Engineer: The target is an Lrp/AsnC family transcriptional regulator from Alphaproteobacteria, possibly a single domain: MIKGIIEGYSLRLTPSYSENQVQAHLLVTLGPKYTASVQSLLRRIPEVRTIYSVSGNFDMIVMVEACSIKRLDAVIDEVGALDGVERTLSSLFLSTRLNR

The starting nanobody, numbered sequentially along its chain, is: EVQLQASGGGFVQPGGSLRLSCAASGYTDSIYGMGWFRQAPGKEREFVSAIYSSRSGRTYYADSVKGRFTISRDNSKNTVYLQMNSLRAEDTATYYCAPIRGYLMSKRPEDYDYWGQGTQVTVSS

The two are predicted to dock like this:
Amino acid sequence: MIKGIIEGYSLRLTPSYSENQVQAHLLVTLGPKYTASVQSLLRRIPEVRTIYSVSGNFDMIVMVEACSIKRLDAVIDEVGALDGVERTLSSLFLSTRLNR
Amino acid sequence: EVQLQASGGGFVQPGGSLRLSCAASGYTDSIYGMGWFRQAPGKEREFVSAIYSSRSGRTYYADSVKGRFTISRDNSKNTVYLQMNSLRAEDTATYYCAPIRGYLMSKRPEDYDYWGQGTQVTVSS
Repeated sequence: MIKGIIEGYSLRLTPSYSENQVQAHLLVTLGPKYTASVQSLLRRIPEVRTIYSVSGNFDMIVMVEACSIKRLDAVIDEVGALDGVERTLSSLFLSTRLNR
Repeated sequence: EVQLQASGGGFVQPGGSLRLSCAASGYTDSIYGMGWFRQAPGKEREFVSAIYSSRSGRTYYADSVKGRFTISRDNSKNTVYLQMNSLRAEDTATYYCAPIRGYLMSKRPEDYDYWGQGTQVTVSS
């Protein structure tokens, strides 16, 4: 959503473009028999960067990166609306406290 | 503590329309949205529709109601509406609204701890 100064250079994707991304984790629970179909649909969403199959209270962790908070919200909504997605729990990254 | 009041149910013929309301009062600071569920006699409670109160106002629908039901929100009144068109006999149920708290979006009834009173919708020829 940035103001015009930075947007004047948005067509040149640089390392600073990657640093301006907003990130979220989505924990996703699926209905029975929906794993393959949901994974296929998720792969078509460009902001979905990584999908983990997990055990426990959720079936997947979906890592999302977007160019703005508005776009991130839309992606989270798109994932939650997929046929076979029963629930999502999202967490927006605020800052990195440790990176090894 | 949040209080939810569902209203607007009634008797309608197939193909007819109804609009349900869910009004919230009390502490609404933790409500991220509102969801509609329904329970027909002898069946388990099932998801119908939900709306987030977040920036986008995201909406969700069960497959069985897509294209027929529309959920909307009036933020000035803390009220969510469910416009139900093209009603069918299988839509007959008690309709409940429930708060969506935090960043958990769930279509599972067991993830909700408060249901309020429901409103009866009866579709009969």

Where is the site?

Analyst: It spans the target's helix from K70 to A81, a short loop, and the strand from E86 to L92. All structures and binding changes here are computed, not measured. Each variant is compared with the parent sequence, the best design so far.

Engineer: The starting nanobody has no reliable pose, so its CDR3 residues Y103 and R108 have no assignable contacts. Is Y103M with R108S predicted to strengthen or weaken binding?

Analyst: Predicted to weaken it. The variant also fails to settle, so contacts offer no explanation.

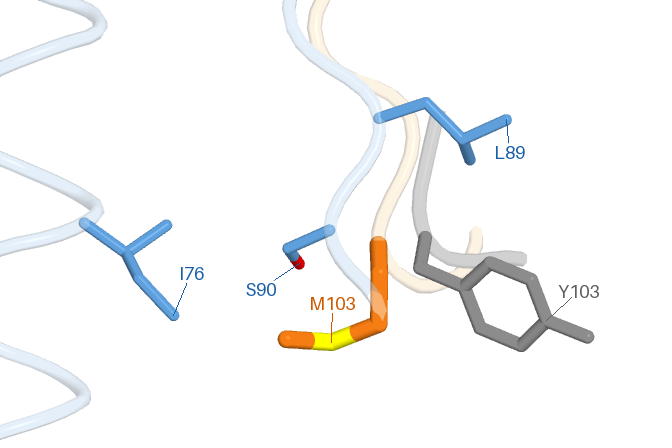
Y103M near target I76, L89 and S90, with the old side chain gray, the new one orange and target residues blue. Throughout, dashed lines are the polar contacts of just the one model drawn; a bond that most other predictions lack is treated as absent in the text.

Engineer: Characterise the outcome of L104P, at another CDR3 position without defined contacts.

Analyst: Impaired binding is predicted. Proline restricts the backbone, but with the pose still uncertain, the cause is unclear.

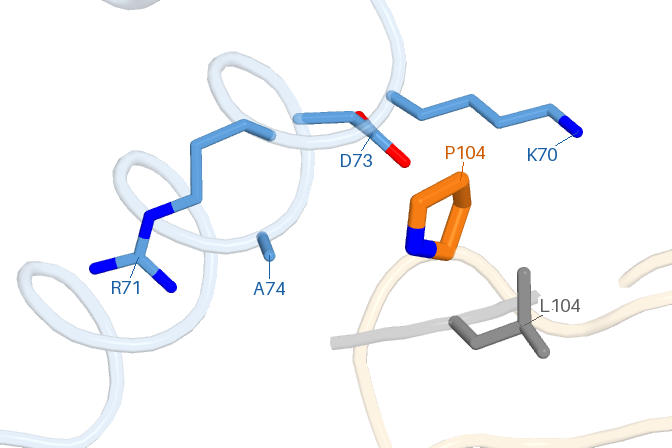
L104P near target K70, R71, D73 and A74, with the old binder laid onto the new pose.

Engineer: Suppose I say that Y52K in CDR2, with Y103R and R108M, all lacking known partners, would impair recognition. True?

Analyst: Not true; predicted recognition improves greatly, and this becomes the parent sequence. A defined pose appears. K52 forms a salt bridge with target D77, and M108 rests against target E86. R103 pairs with target D73, hydrogen-bonds to S90, including backbone to backbone, and packs against S90 and L92. Positive charges plausibly suit the acidic helix, though no substitution is isolated.

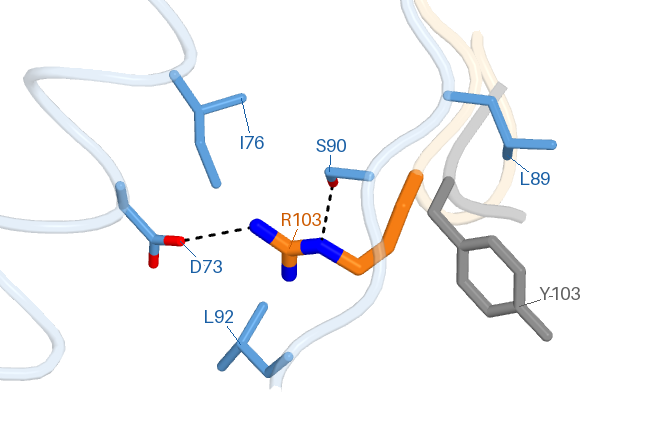
Y103R with target D73, I76, L89, S90 and L92.

Engineer: K52 has that salt bridge to target D77. Where does K52N land relative to the parent sequence?

Analyst: On par in the predictions, so lysine stays. Asparagine hydrogen-bonds to D77, suggesting a neutral polar partner can suffice.

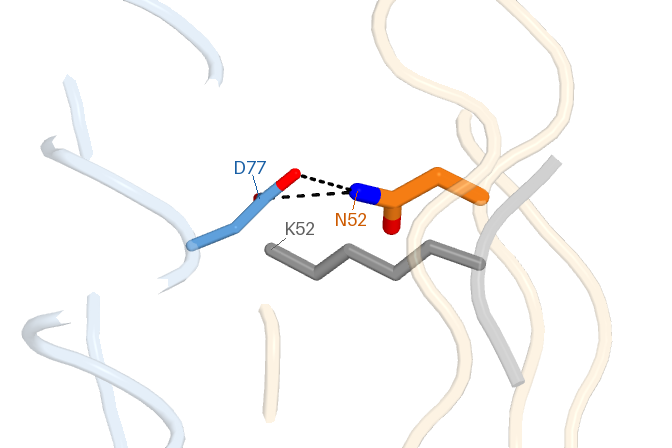
K52N beside target D77.

Engineer: R103 reaches target D73, S90 and L92, while M108 touches E86. Rate the reversions R103Y and M108R as positive, negative or null for affinity.

Analyst: Negative, the model suggests. Y103 keeps only the backbone bond to S90, and R108 sits near the target's positive R87. The lost salt bridge and the repulsion could each contribute.

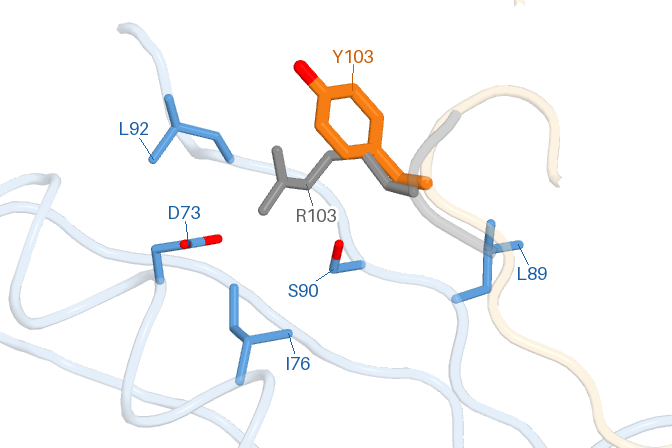
R103Y with target D73, I76, L89, S90 and L92.

Engineer: Binder L104 packs against target R87 and L89, and M105 pairs backbones with T88. Does L104T with M105E strengthen or weaken predicted binding?

Analyst: It weakens it sharply, leaving no reliable pose. Replacing hydrophobic side chains with polar ones may undermine packing along the strand.

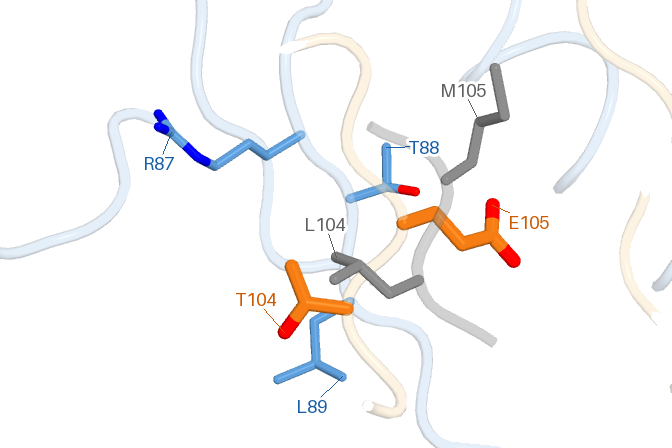
L104T and M105E with target R87, T88 and L89.

Engineer: Binder S54 grazes target D77, L104 lies against R87 and L89, and D111 forms a salt bridge with R87. Characterise S54T, L104G and D111R together.

Analyst: Severely impaired binding is predicted, and the pose dissolves. Glycine removes a packing side chain and R111 would face a like charge; either could be responsible.

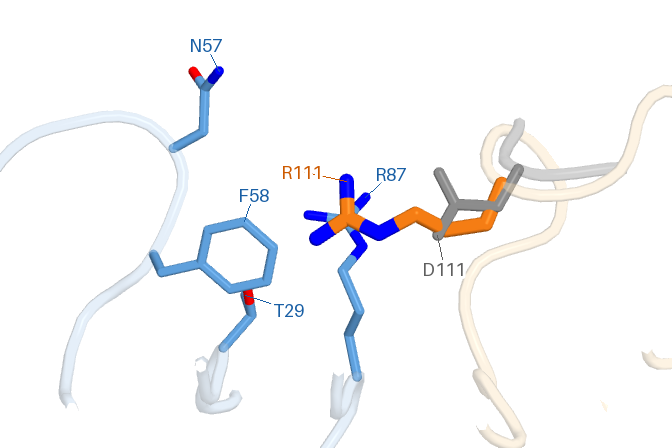
D111R near target T29, N57, F58 and R87, with the variant laid onto the earlier pose.

Engineer: Binder Y32 in CDR1 has no stable contact, R58 leans on target D77, and K107 hydrogen-bonds to the backbone of V85 and E86. Would Y32W, R58K and K107S impair recognition?

Analyst: Yes, heavily, by prediction, with no dependable pose. Serine is probably too short to replace lysine's reach, but the other substitutions may matter too.

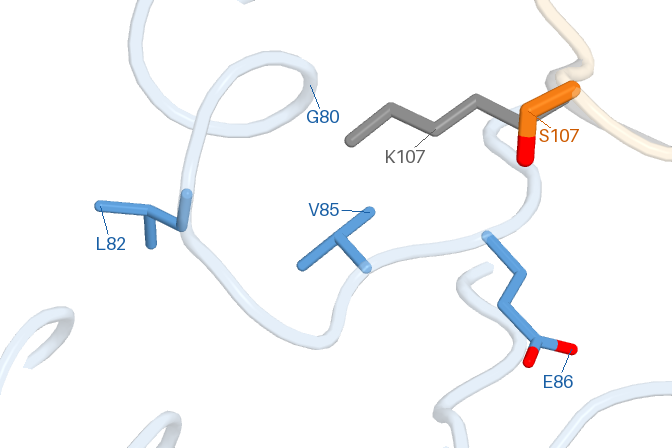
K107S with target G80, L82, V85 and E86.

Engineer: Binder R55 sits near the target's like-charged K70, and M105 bonds to the T88 backbone. Where does R55S with M105F land?

Analyst: Above the parent sequence in the predictions, and both carry forward. S55 only brushes K70, and F105 keeps the backbone bond. Relieved repulsion is plausible, though phenylalanine may also help.

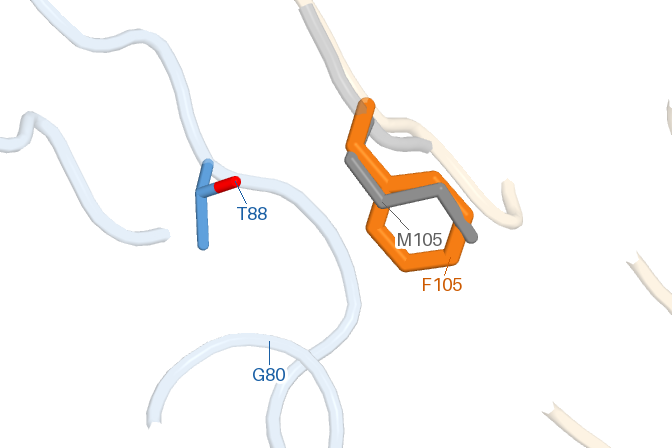
M105F with target G80 and T88.

Engineer: F105 holds target T88 by its backbone, and K107 holds V85 and E86. Rate F105H with K107R for affinity.

Analyst: Strongly negative, as modelled. Those bonds persist and binder R58 gains contact with target A81, so the contacts don't explain the drop.

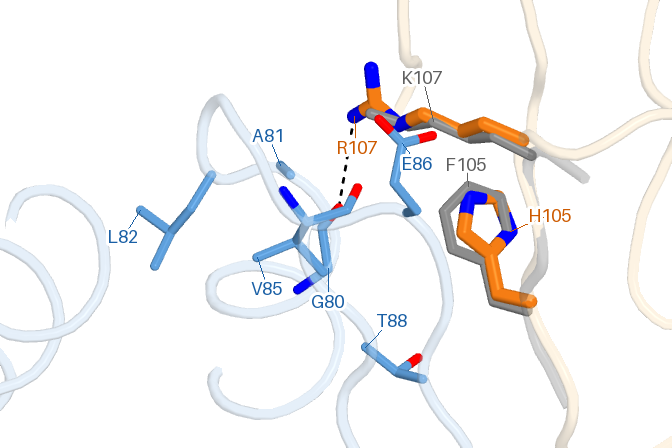
F105H and K107R with target G80, A81, L82, V85, E86 and T88.

Engineer: Binder K52 pairs with target D77, and S56 hydrogen-bonds to it. Is K52Y with S56N predicted to strengthen or weaken binding?

Analyst: To weaken it considerably. Y52 merely skims D77, N56 skims target A74, and binder R103 loses its packing on L92. D77 probably needs well-placed polar partners.

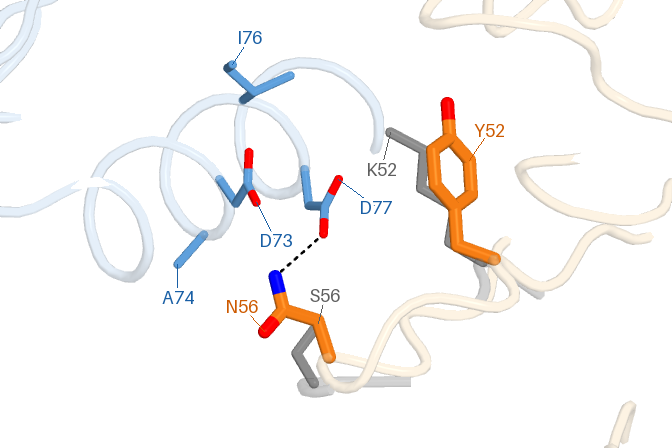
K52Y and S56N with target D73, A74, I76 and D77.

Engineer: Characterise K107L alone, replacing the lysine bonded to the target backbone at V85 and E86.

Analyst: Greatly impaired binding is predicted. Leucine keeps the E86 backbone bond and packs there, but loses the V85 bond. Binder Y60 also leaves target G80, while R58 gains A81. Lysine's amine, a donor to backbone carbonyls, appears to matter.

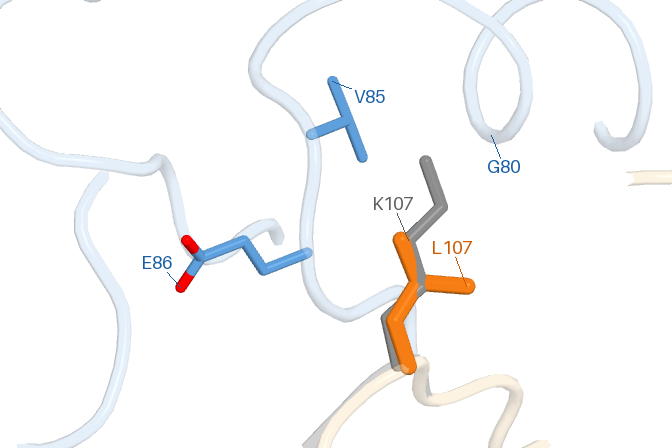
K107L with target G80, V85 and E86.

Engineer: Binder L104 packs against target R87 and L89. Is it true that L104F would impair recognition?

Analyst: Not true; predicted recognition improves, and F104 joins the parent sequence. It keeps the same partners, while binder K107 gains a bond to the target's G80 backbone, E110 forms a salt bridge with R87, and D111 packs against R87. The larger ring may seat the whole loop better.

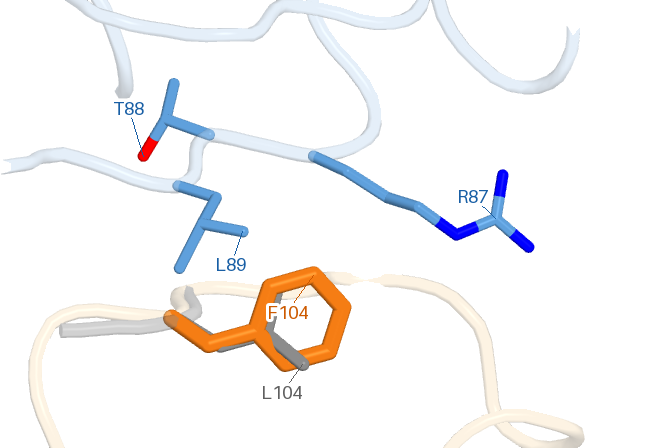
L104F with target R87, T88 and L89.

Engineer: Binder Y32 still lacks a stable contact, and S54 now hydrogen-bonds to target D77. Where does Y32N with S54T land?

Analyst: Above the parent sequence, as computed, so both are kept. T54 retains the bond and adds packing against D77, perhaps through its methyl group. N32 makes no lasting contact, though an indirect contribution is possible.

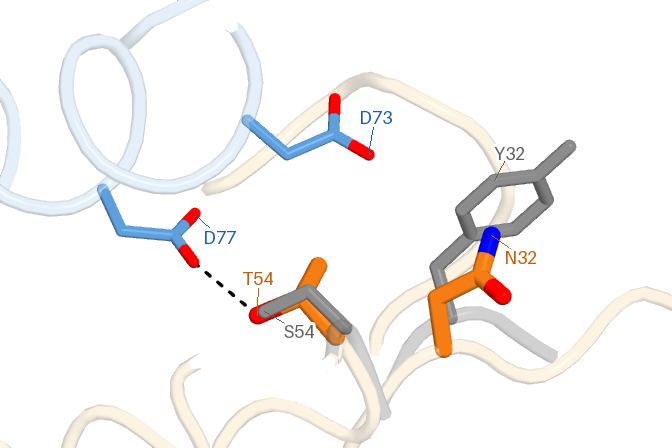
S54T and Y32N, with target D73 and D77.

Engineer: Binder K107 bonds to target G80, V85 and E86, M108 packs against E86 and R87, and D111 pairs with R87. Rate K107Q, M108E and D111E together.

Analyst: Strongly negative for predicted affinity, with no settled pose. Losing the lysine amine and placing an acid beside target E86 are both plausible causes.

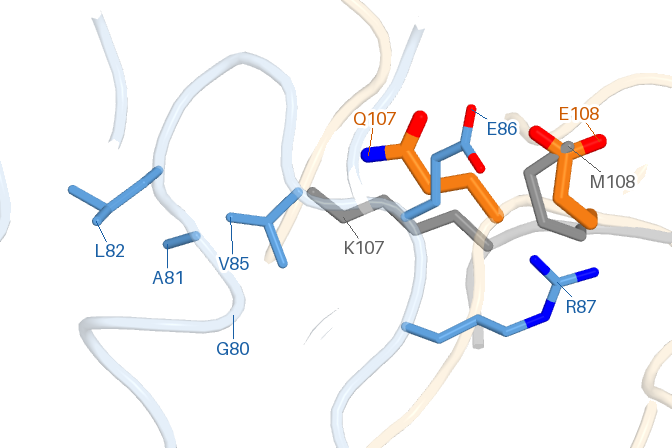
K107Q and M108E near target G80, A81, L82, V85, E86 and R87, with the variant laid onto the earlier pose.

Engineer: Binder S55 brushes target K70, and F104 lies against R87 and L89. Does S55D with F104M strengthen or weaken predicted binding?

Analyst: It weakens it, although D55 gains a salt bridge with K70. M104 keeps its partners, but the neighbouring contacts that arrived with phenylalanine disappear. Losing the ring may outweigh the new charge pair.

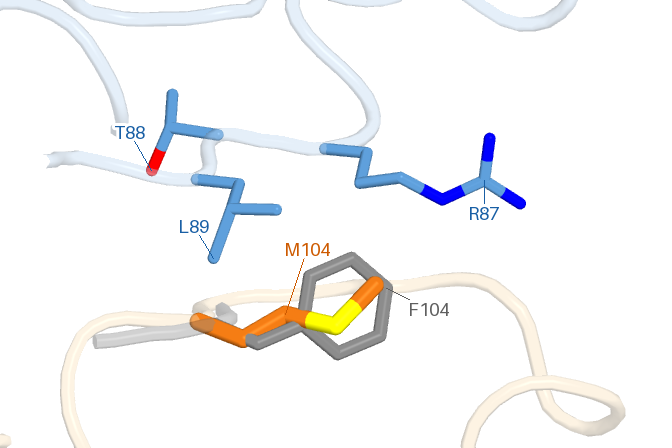
F104M with target R87, T88 and L89.

Engineer: Binder R103 engages target D73, S90 and L92, and E110 pairs with R87. Characterise R103Y with E110Y.

Analyst: Markedly impaired binding is predicted. Y103 retains only S90, and Y110 hardly reaches R87. Binder F105 and K107 lose target G80, and D111 packing on R87 goes, although R58 gains A81. The missing salt bridges probably loosen CDR3.

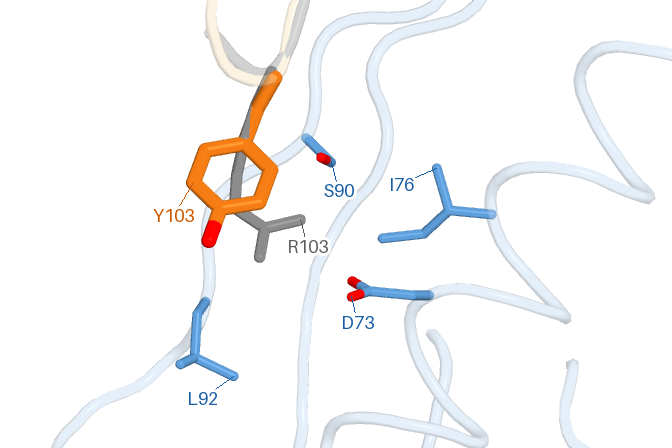
R103Y with target D73, I76, S90 and L92.

Engineer: Binder S56 hydrogen-bonds to target D77, and F104 covers R87 and L89. Would S56D with F104G impair recognition?

Analyst: Yes, predicted recognition falls steeply. D56 has no stable partner, and G104 only grazes target I76, T88 and S90. Binder R103 loses its S90 bonds and meets I76, while T54 packing shifts from D77 to D73. Repulsion from D77 and the missing ring could both displace the loops.

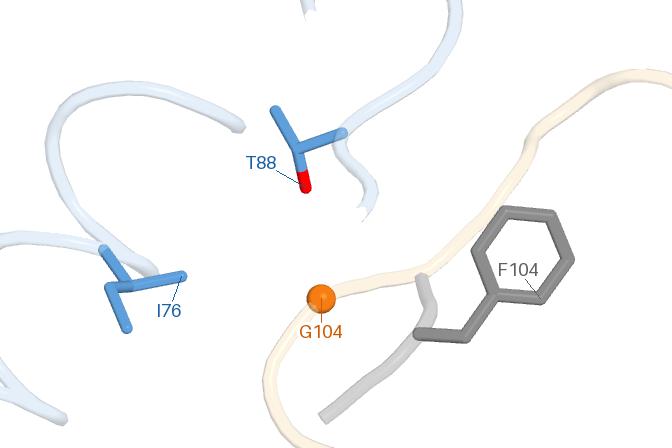
F104G near target I76 and T88, with the old binder laid onto the new pose.

Engineer: Binder K52 pairs with target D77, and R103 with D73, besides touching S90 and L92. Where does K52R with R103K land?

Analyst: Below the parent sequence, by prediction. R52 keeps its salt bridge, and R58 gains target A81. K103 keeps backbone bonding and packing with S90 but loses D73 and L92, suggesting arginine's reach and shape matter beyond its charge.

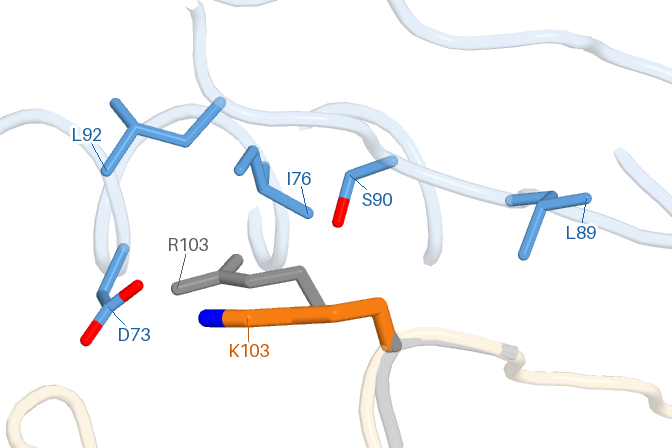
R103K with target D73, I76, L89, S90 and L92.

Engineer: Which design is best overall?

Analyst: The one carrying Y32N, Y52K, S54T, R55S, Y103R, L104F, M105F and R108M, with a confident interface and far better predicted binding than the start: EVQLQASGGGFVQPGGSLRLSCAASGYTDSINGMGWFRQAPGKEREFVSAIKSTSSGRTYYADSVKGRFTISRDNSKNTVYLQMNSLRAEDTATYYCAPIRGRFFSKMPEDYDYWGQGTQVTVSS

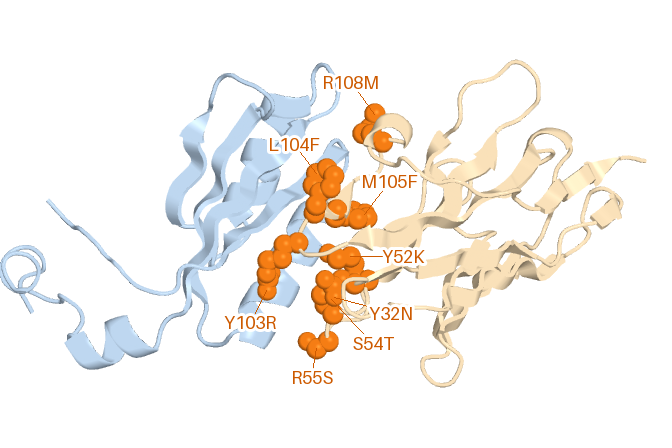
The whole final complex, with the target pale blue, the binder pale orange and side chains that differ from the start as orange spheres.

Engineer: What does this target want from a binder?

Analyst: Along the target's helix, the predictions favor arginine at binder position 103 for D73, and polar partners around D77: lysine or asparagine at 52, threonine at 54 and serine at 56, supported by R58 and framework Y60.

Along the strand, they favor CDR3 backbone pairing with target E86, T88 and S90. The preferred binder has phenylalanine at 104 against R87 and L89, hydrophobic residues at 105 and 108, lysine at 107 for the G80 and V85 backbone, and acids at 110 and 111 for R87.

The predictions argue against replacing K107, shrinking residue 104, or putting like charges beside target K70, D77 or R87, though much of that evidence comes from combined substitutions. Keeping a charge or adding a salt bridge does not by itself ensure better predicted binding.